Mutating a minibinder against an Acinetobacter baumannii FadR/GntR regulator

The target was a FadR/GntR family transcriptional regulator from Acinetobacter baumannii, possibly just one domain of it.

Target sequence: VKQGLGTFVRTKNDFSIVINSIHHSDLYEHVEVRCLLEIEIAKLAARHCTPENMRDVIACLEDRAATNQQDVANFMLSDKKLHLAIAKATHNKALQATYEYFLNSSYQYTLELVTNKNLPDPNQQIHSELVQAIQHKSESEAMRIAESMLAPILRSLDSIKADFVQNHLDQIL

Starting binder: SSRREILEEFAEDAFDDIEKAILGLLSGELDPEEAEEEIREEMEDEAPEYLDLDDPEDYKILEKILDLAMDEFTDLLPKISFS

The predicted pose of the binder on its target:
Amino acid sequence: VKQGLGTFVRTKNDFSIVINSIHHSDLYEHVEVRCLLEIEIAKLAARHCTPENMRDVIACLEDRAATNQQDVANFMLSDKKLHLAIAKATHNKALQATYEYFLNSSYQYTLELVTNKNLPDPNQQIHSELVQAIQHKSESEAMRIAESMLAPILRSLDSIKADFVQNHLDQIL
Amino acid sequence: SSRREILEEFAEDAFDDIEKAILGLLSGELDPEEAEEEIREEMEDEAPEYLDLDDPEDYKILEKILDLAMDEFTDLLPKISFS
Repeated sequence: VKQGLGTFVRTKNDFSIVINSIHHSDLYEHVEVRCLLEIEIAKLAARHCTPENMRDVIACLEDRAATNQQDVANFMLSDKKLHLAIAKATHNKALQATYEYFLNSSYQYTLELVTNKNLPDPNQQIHSELVQAIQHKSESEAMRIAESMLAPILRSLDSIKADFVQNHLDQIL
Repeated sequence: SSRREILEEFAEDAFDDIEKAILGLLSGELDPEEAEEEIREEMEDEAPEYLDLDDPEDYKILEKILDLAMDEFTDLLPKISFS
């Protein structure tokens, strides 16, 4: 499925070549790209946000706070809306579209991983700190906070892989 | 030293195959049965790099690693799709 591309007549130079390359990646690589994008989004949102942007972002933050995390479907929606509102504050349509693709392709898996593997969850407080950094136009602080939100997930994927390798080879050998 | 290390490398490749299949499932490119077959095909293609498939003991090892990979895929499989 060609997400976000609409209807194009296929040619030798169409977007499907790029999509095929992305399909050869794995989940870790997808999440890593998402992390890089969120770091840049935080920087650019802090740089370019308007008061209107920040009213929208704060409303999304409050909606996230009000949503019961045990209601997984509604919580996912509220969290996605917050992050997309932040991406909108970058005022860069290409970045927004790229980020939405990677967010949608990996979000449910990363949420399930955090929930089911008893790992640190980026909580409401750290989301509030990110929003405050952006509102105060603190580019470097916004970047630092964004990085801290996804780094534990990448470490978790590494740990799950290491456990798979170690736990099963002892049984086989 | 080398036997365990070789099998560790195969298991690492198997986990990467699982993660690739999960991405295909989440993107809507694969259904669950297609994802399982993709994992199996990739691991079978990789196996000769690590195992002598003419040796019955190595073939048993392949079957065990395949079973473990499918169990891990099931454990990592995301719950009901949001899309």

Every structure here, and every gain, loss or tie in binding, was estimated by computation rather than measured.

The first step made L68M and F73L in the binder's third helix. Leu68 had rested against the target's His168 and Ile172, while Phe73 had no lasting contact. Under these mutations the predicted interface became stronger, and the variant became the running best. Met68 kept His168 and reached Gln171, perhaps because its flexible chain suited that polar edge. Leu73 stayed off the target, but could have helped indirectly.

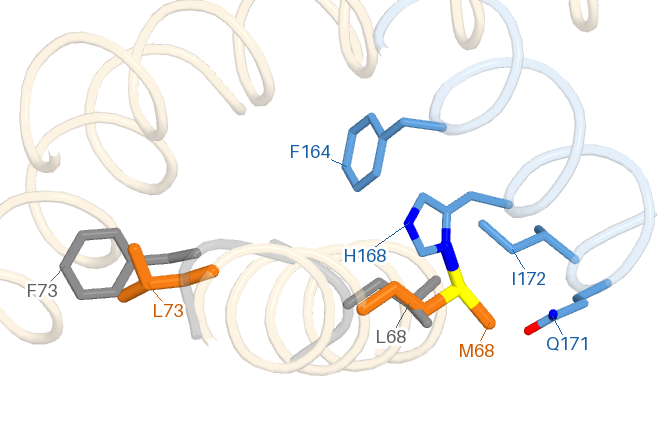
L68M and F73L, with old side chains in gray, new ones in orange, and target Phe164, His168, Gln171 and Ile172 in blue. These views use one predicted model apiece and draw its polar contacts as dashes; the description keeps to bonds found in a majority of the models.

Next came A69I and E72F in the same helix, where Ala69 had grazed the target's Phe164 and Glu72 had leaned on it. The computed call on binding was unfavorable. Phe72 spread over target Ile160, Lys161 and Phe164, but Ile69 found no partner and the binder shifted. Its own Phe15 and Ile18 lost contacts with that patch, so the new ring probably competed for occupied space.

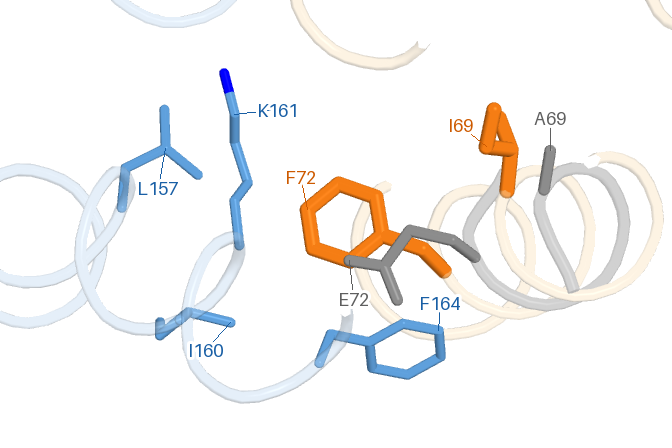
E72F and A69I near target Ile160, Lys161 and Phe164, with the old binder overlaid on the new pose.

Step three paired I22M with M68V. Ile22, in the first helix, had touched target Leu27 and Tyr109, and Met68 had touched His168 and Gln171. This variant was predicted to bind far less tightly than the running best. Met22 only brushed Tyr109, and Val68 exchanged Gln171 for Phe164. Losing Leu27 may have mattered, as may placing a short, beta-branched valine in a helix.

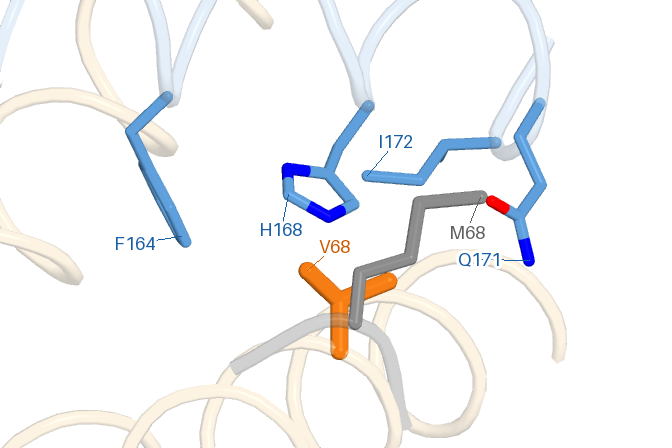
M68V beside target Phe164, His168, Gln171 and Ile172.

I18V and M68L followed, changing a first-helix isoleucine that met target Phe164 and the methionine beside His168 and Gln171. In the model, the pair impaired binding. Val18, one carbon shorter, no longer reached the target, while Leu68 touched Phe164, His168 and Ile172. Both replacements for Met68 had now lost Gln171, suggesting that reach mattered, although neither was tested alone.

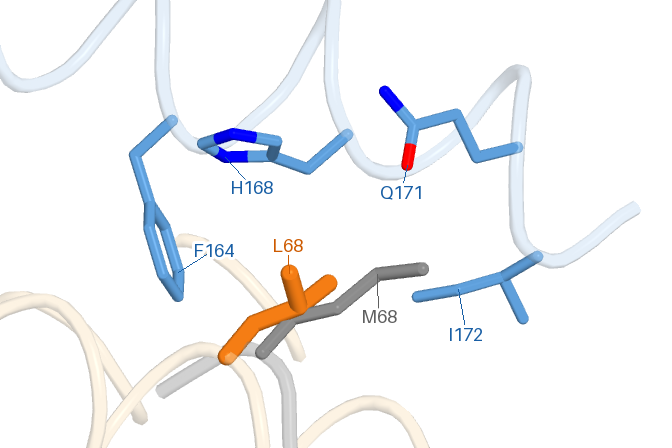
M68L among target Phe164, His168, Gln171 and Ile172.

Step five made A11V and E12D in the first helix. Both old residues had touched target Val165, and Glu12 also lay along Lys161. The mutations appeared to leave predicted affinity lower. Val11 added Phe164 and Asp12 formed a salt bridge with Lys161, yet binder Arg4, Leu7 and Lys64 lost contacts. The bulkier valine may have wedged the helices apart.

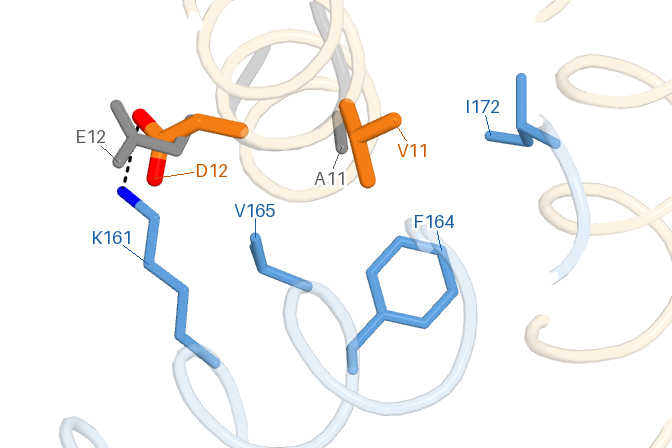
A11V and E12D near target Lys161, Phe164 and Val165.

L23V and L26Q changed the far end of that helix, where Leu23 had met target Asp26 and His30, and Leu26 had met Gln108 and Tyr109. The modelled interface came out weaker. Both positions kept their partners, with Val23 adding Leu27 and Gln26 adding Ser105, so the contacts did not explain the loss. Partly burying a polar amide was one possible cost.

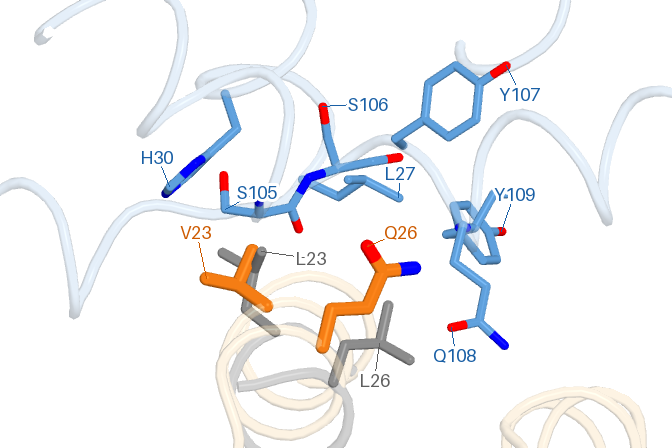
L23V and L26Q by target Leu27, His30, Ser105, Gln108 and Tyr109.

Step seven introduced E12T and I65T. Glu12 had touched target Lys161 and Val165, and Ile65, in the third helix, had touched Ile172. The predicted effect on binding was neutral, so the running best stayed. Thr12 retained only Lys161, while Thr65 hydrogen-bonded to His168. That bond may have offset contacts lost around binder Arg4 and Leu7.

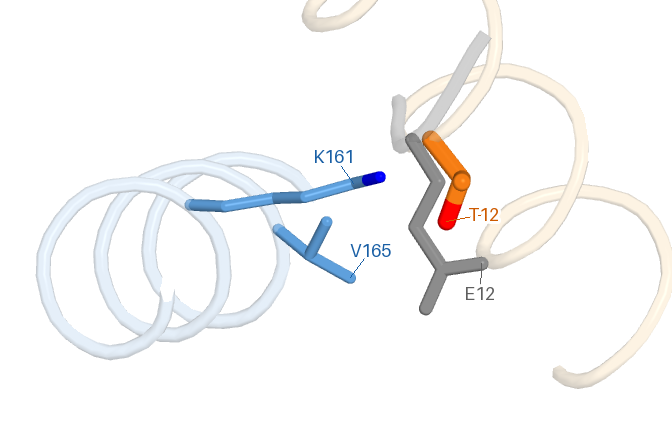
E12T next to target Lys161 and Val165.

E8R, E29A and S81T came together. Glu8, in the first helix, had lain against target Val165 and Leu169, loop residue Glu29 had skimmed His23, and Ser81, near the binder's C-terminus, had no steady partner. The variant was expected to bind less tightly than the running best. Arg8 kept the same neighbors, and Ala29 and Thr81 made no stable contact. Binder Arg4, Leu7 and Pro78 lost interactions, but no single cause stood out.

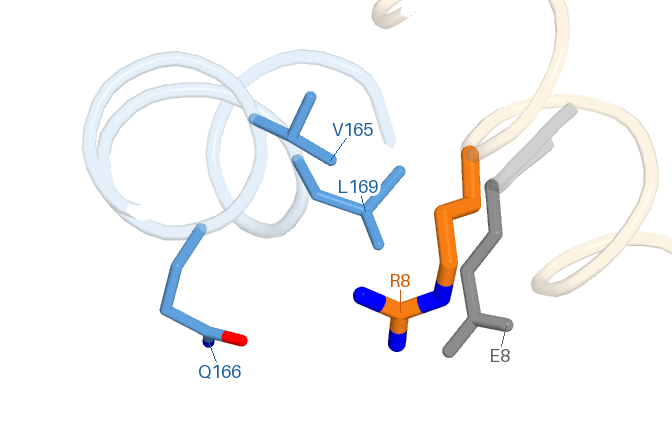
E8R beside target Val165, Gln166 and Leu169.

Step nine used E8M and E12A, removing the glutamates that flanked target Val165 and reached Leu169 and Lys161, respectively. Together they did not move computed binding. Met8 preserved its contacts, while Ala12 only grazed its neighbors. Neither charge looked essential, and the tolerance at position 12 cast more suspicion on A11V in step five.

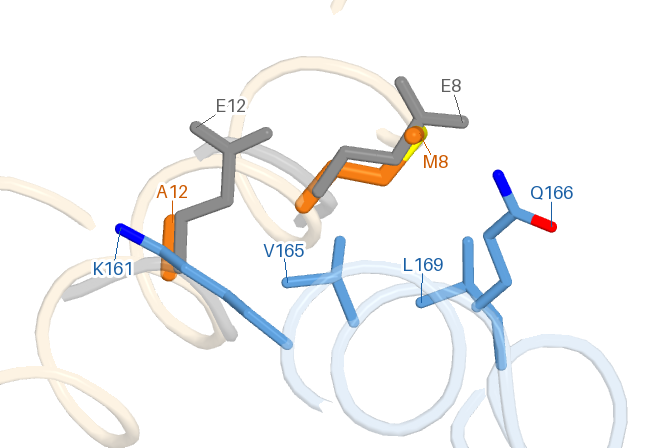
E8M and E12A along target Lys161, Val165 and Leu169.

Then came A11W and D16K in the first helix. Ala11 had sat against target Val165, and Asp16 had formed a salt bridge with Lys161 while lying near the like-charged Asp26. Predicted affinity ended up far lower. The binder could not be placed reliably, so any explanation was tentative: tryptophan probably overfilled an alanine-sized gap, and Lys16 may have repelled Lys161.

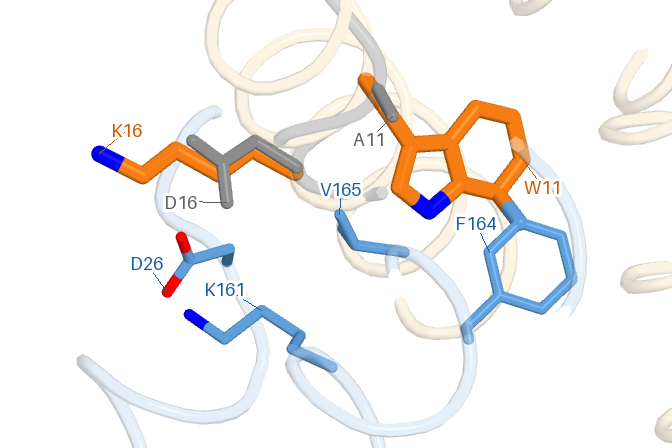
A11W and D16K with target Asp26, Lys161, Phe164 and Val165.

Step eleven made P78L and S83A at the binder's C-terminal end. Pro78 had touched target Asn116, and Ser83 had no consistent contact. With these mutations the predicted interface grew stronger, and both were carried forward. The binder repositioned, bringing Leu78 against target Val114 and Pro120, and Ala83 against Leu150. Removing proline may have freed the backbone to settle onto these nonpolar surfaces.

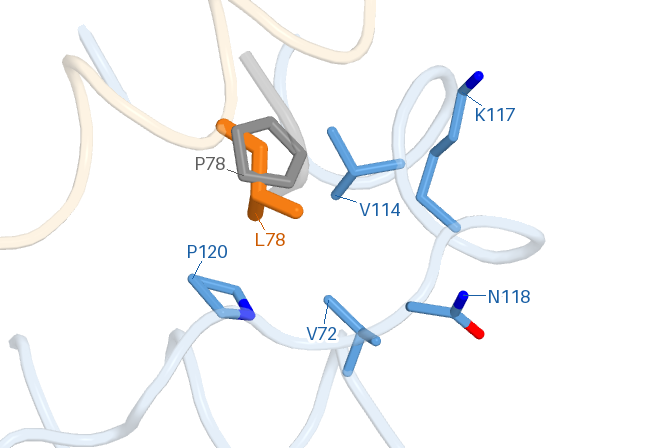
P78L near target Val114, Lys117 and Pro120, with the old binder overlaid on the new pose.

S81T and F82L followed in the same segment. In the shifted pose, Ser81 had a backbone hydrogen bond with target Arg34, and Phe82 touched Phe75. The computed verdict on binding was favorable, making this the running best. Thr81 kept Arg34, hydrogen-bonded to target Ser106 and Thr110, and touched Tyr107. Leu82 nestled among Phe75, Met76, Asp79, Tyr107 and Pro120, perhaps fitting where a rigid ring could not. S81T had found no partner in step eight, so any benefit probably depended on the changes around it.

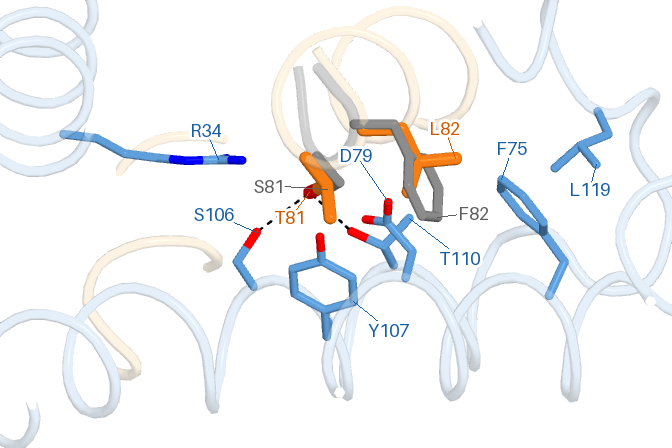
F82L and S81T among target Arg34, Phe75, Asp79, Ser106, Tyr107 and Thr110.

Step thirteen combined F15L and L30K. Phe15, in the first helix, had covered target Ile160, Lys161 and Phe164, while loop residue Leu30 had only brushed Tyr109. The variant was predicted to bind much less tightly than the running best. Lys30 still brushed Tyr109, but Leu15 lost Ile160, and binder Ile18 came away from Phe164. The missing aromatic ring was the likelier cause.

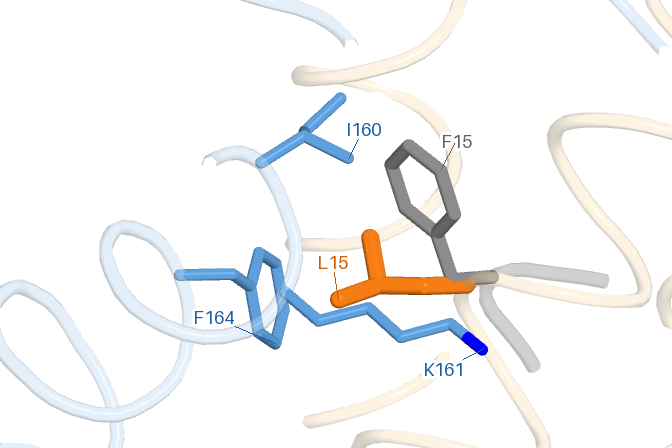
F15L against target Ile160, Lys161 and Phe164.

E57D and T81V were next, both in the third helix. Glu57 had been clear of the target, whereas Thr81 had hydrogen-bonded to its Arg34, Ser106 and Thr110. Modelled binding hardly changed, and neither mutation was kept. Asp57 remained unengaged. Val81 lost the bonds to Ser106 and Thr110 but kept the packing and made backbone bonds with Arg34 and Tyr107, suggesting that shape mattered more than the hydroxyl.

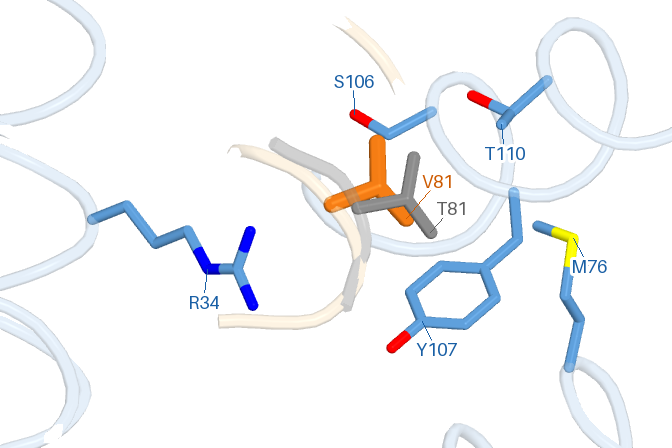
T81V amid target Arg34, Ser106, Tyr107 and Thr110.

Step fifteen made E8R, P32A and E38S. Glu8 had touched target Val165 and Leu169. In the second helix, Pro32 had met Tyr109, Glu112 and Leu113, and Glu38 had no target partner. These left predicted affinity about where it was. Arg8 kept its neighbors, Ala32 gave up Tyr109, and Ser38 stayed off the target. New contacts with target His168 and Gln171 may have balanced the losses.

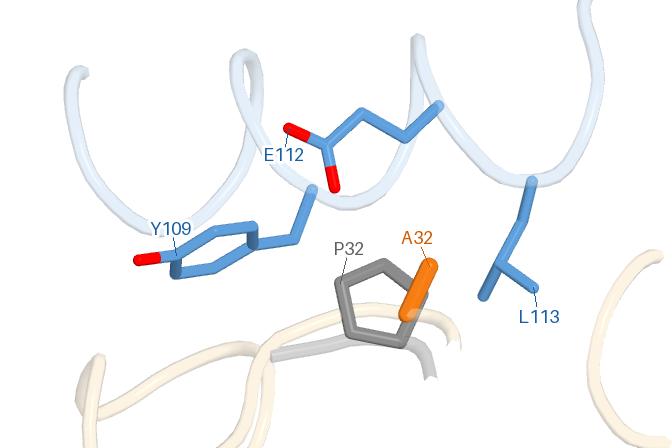
P32A beside target Tyr109, Glu112 and Leu113.

I22A, E38S and I65S were then applied. Ile22 had touched target Leu27, Ile65 had touched Ile172, and Glu38 was still unengaged. The modelled interface became stronger, and all three were kept. Ala22 held on to Leu27, Ser38 made no contact, and Ser65 hydrogen-bonded to His168. Thr65 had made that bond in a neutral variant, so it was not a full explanation. Smaller side chains may have allowed a closer approach, as binder Ala11 gained His168 and Met68 gained Asn167.

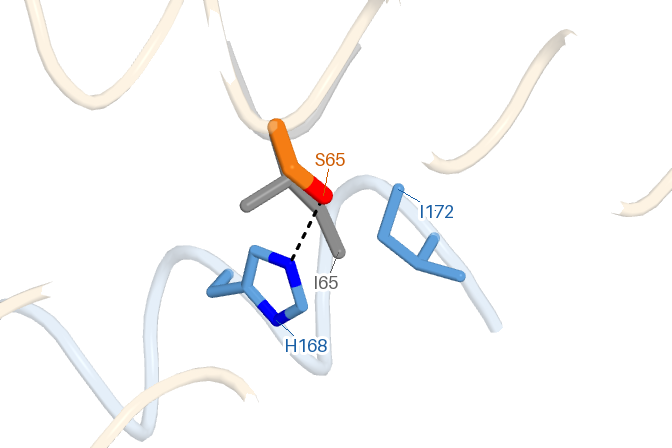
I65S near target His168 and Ile172.

That variant was the overall best, with a confidently modelled interface and predicted binding far better than the starting design's. It carried I22A, E38S, I65S, L68M, F73L, P78L, S81T, F82L and S83A.

Final binder: SSRREILEEFAEDAFDDIEKAALGLLSGELDPEEAEESIREEMEDEAPEYLDLDDPEDYKILEKSLDMAMDELTDLLLKITLA

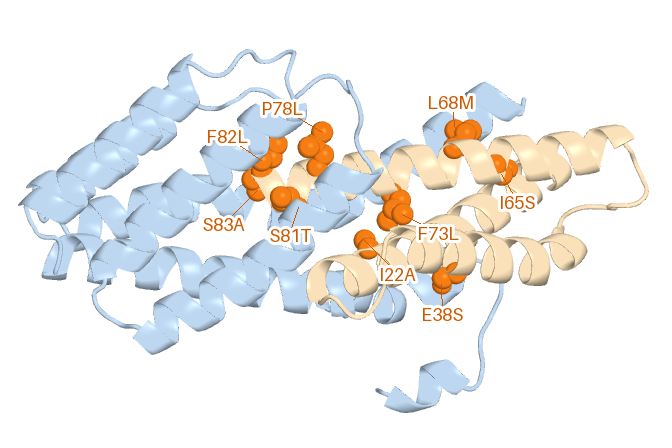
The whole final complex, with the target in pale blue, the binder in pale orange, and side chains changed from the start as orange spheres.

Because mutations came in groups, the preferences at single positions remained inferences. Along the target helix running from Ile160 to Ile172, the predictions favored an aromatic ring at binder position 15, isoleucine at 18, a small alanine at 11, and Asp16 opposite target Lys161. Near target His168 and Gln171, they favored a flexible methionine at binder position 68 and allowed a small hydroxyl residue at 65. Around target Leu27 and His30, alanine sufficed at binder position 22, with leucines retained at 23 and 26.

The other main anchor was the binder's C-terminal segment. There the predictions favored leucine at 78 against target Pro120, a compact branched residue at 81 by target Ser106 and Thr110, leucine at 82 in the target's pocket around Phe75 and Tyr107, and alanine at 83. Binder positions 8 and 12 were comparatively forgiving. The predictions argued against adding bulk at 11 or around 69 and 72, trimming 15, 18 or 68, and reversing the charge at 16, even where a substitution brought new contacts of its own.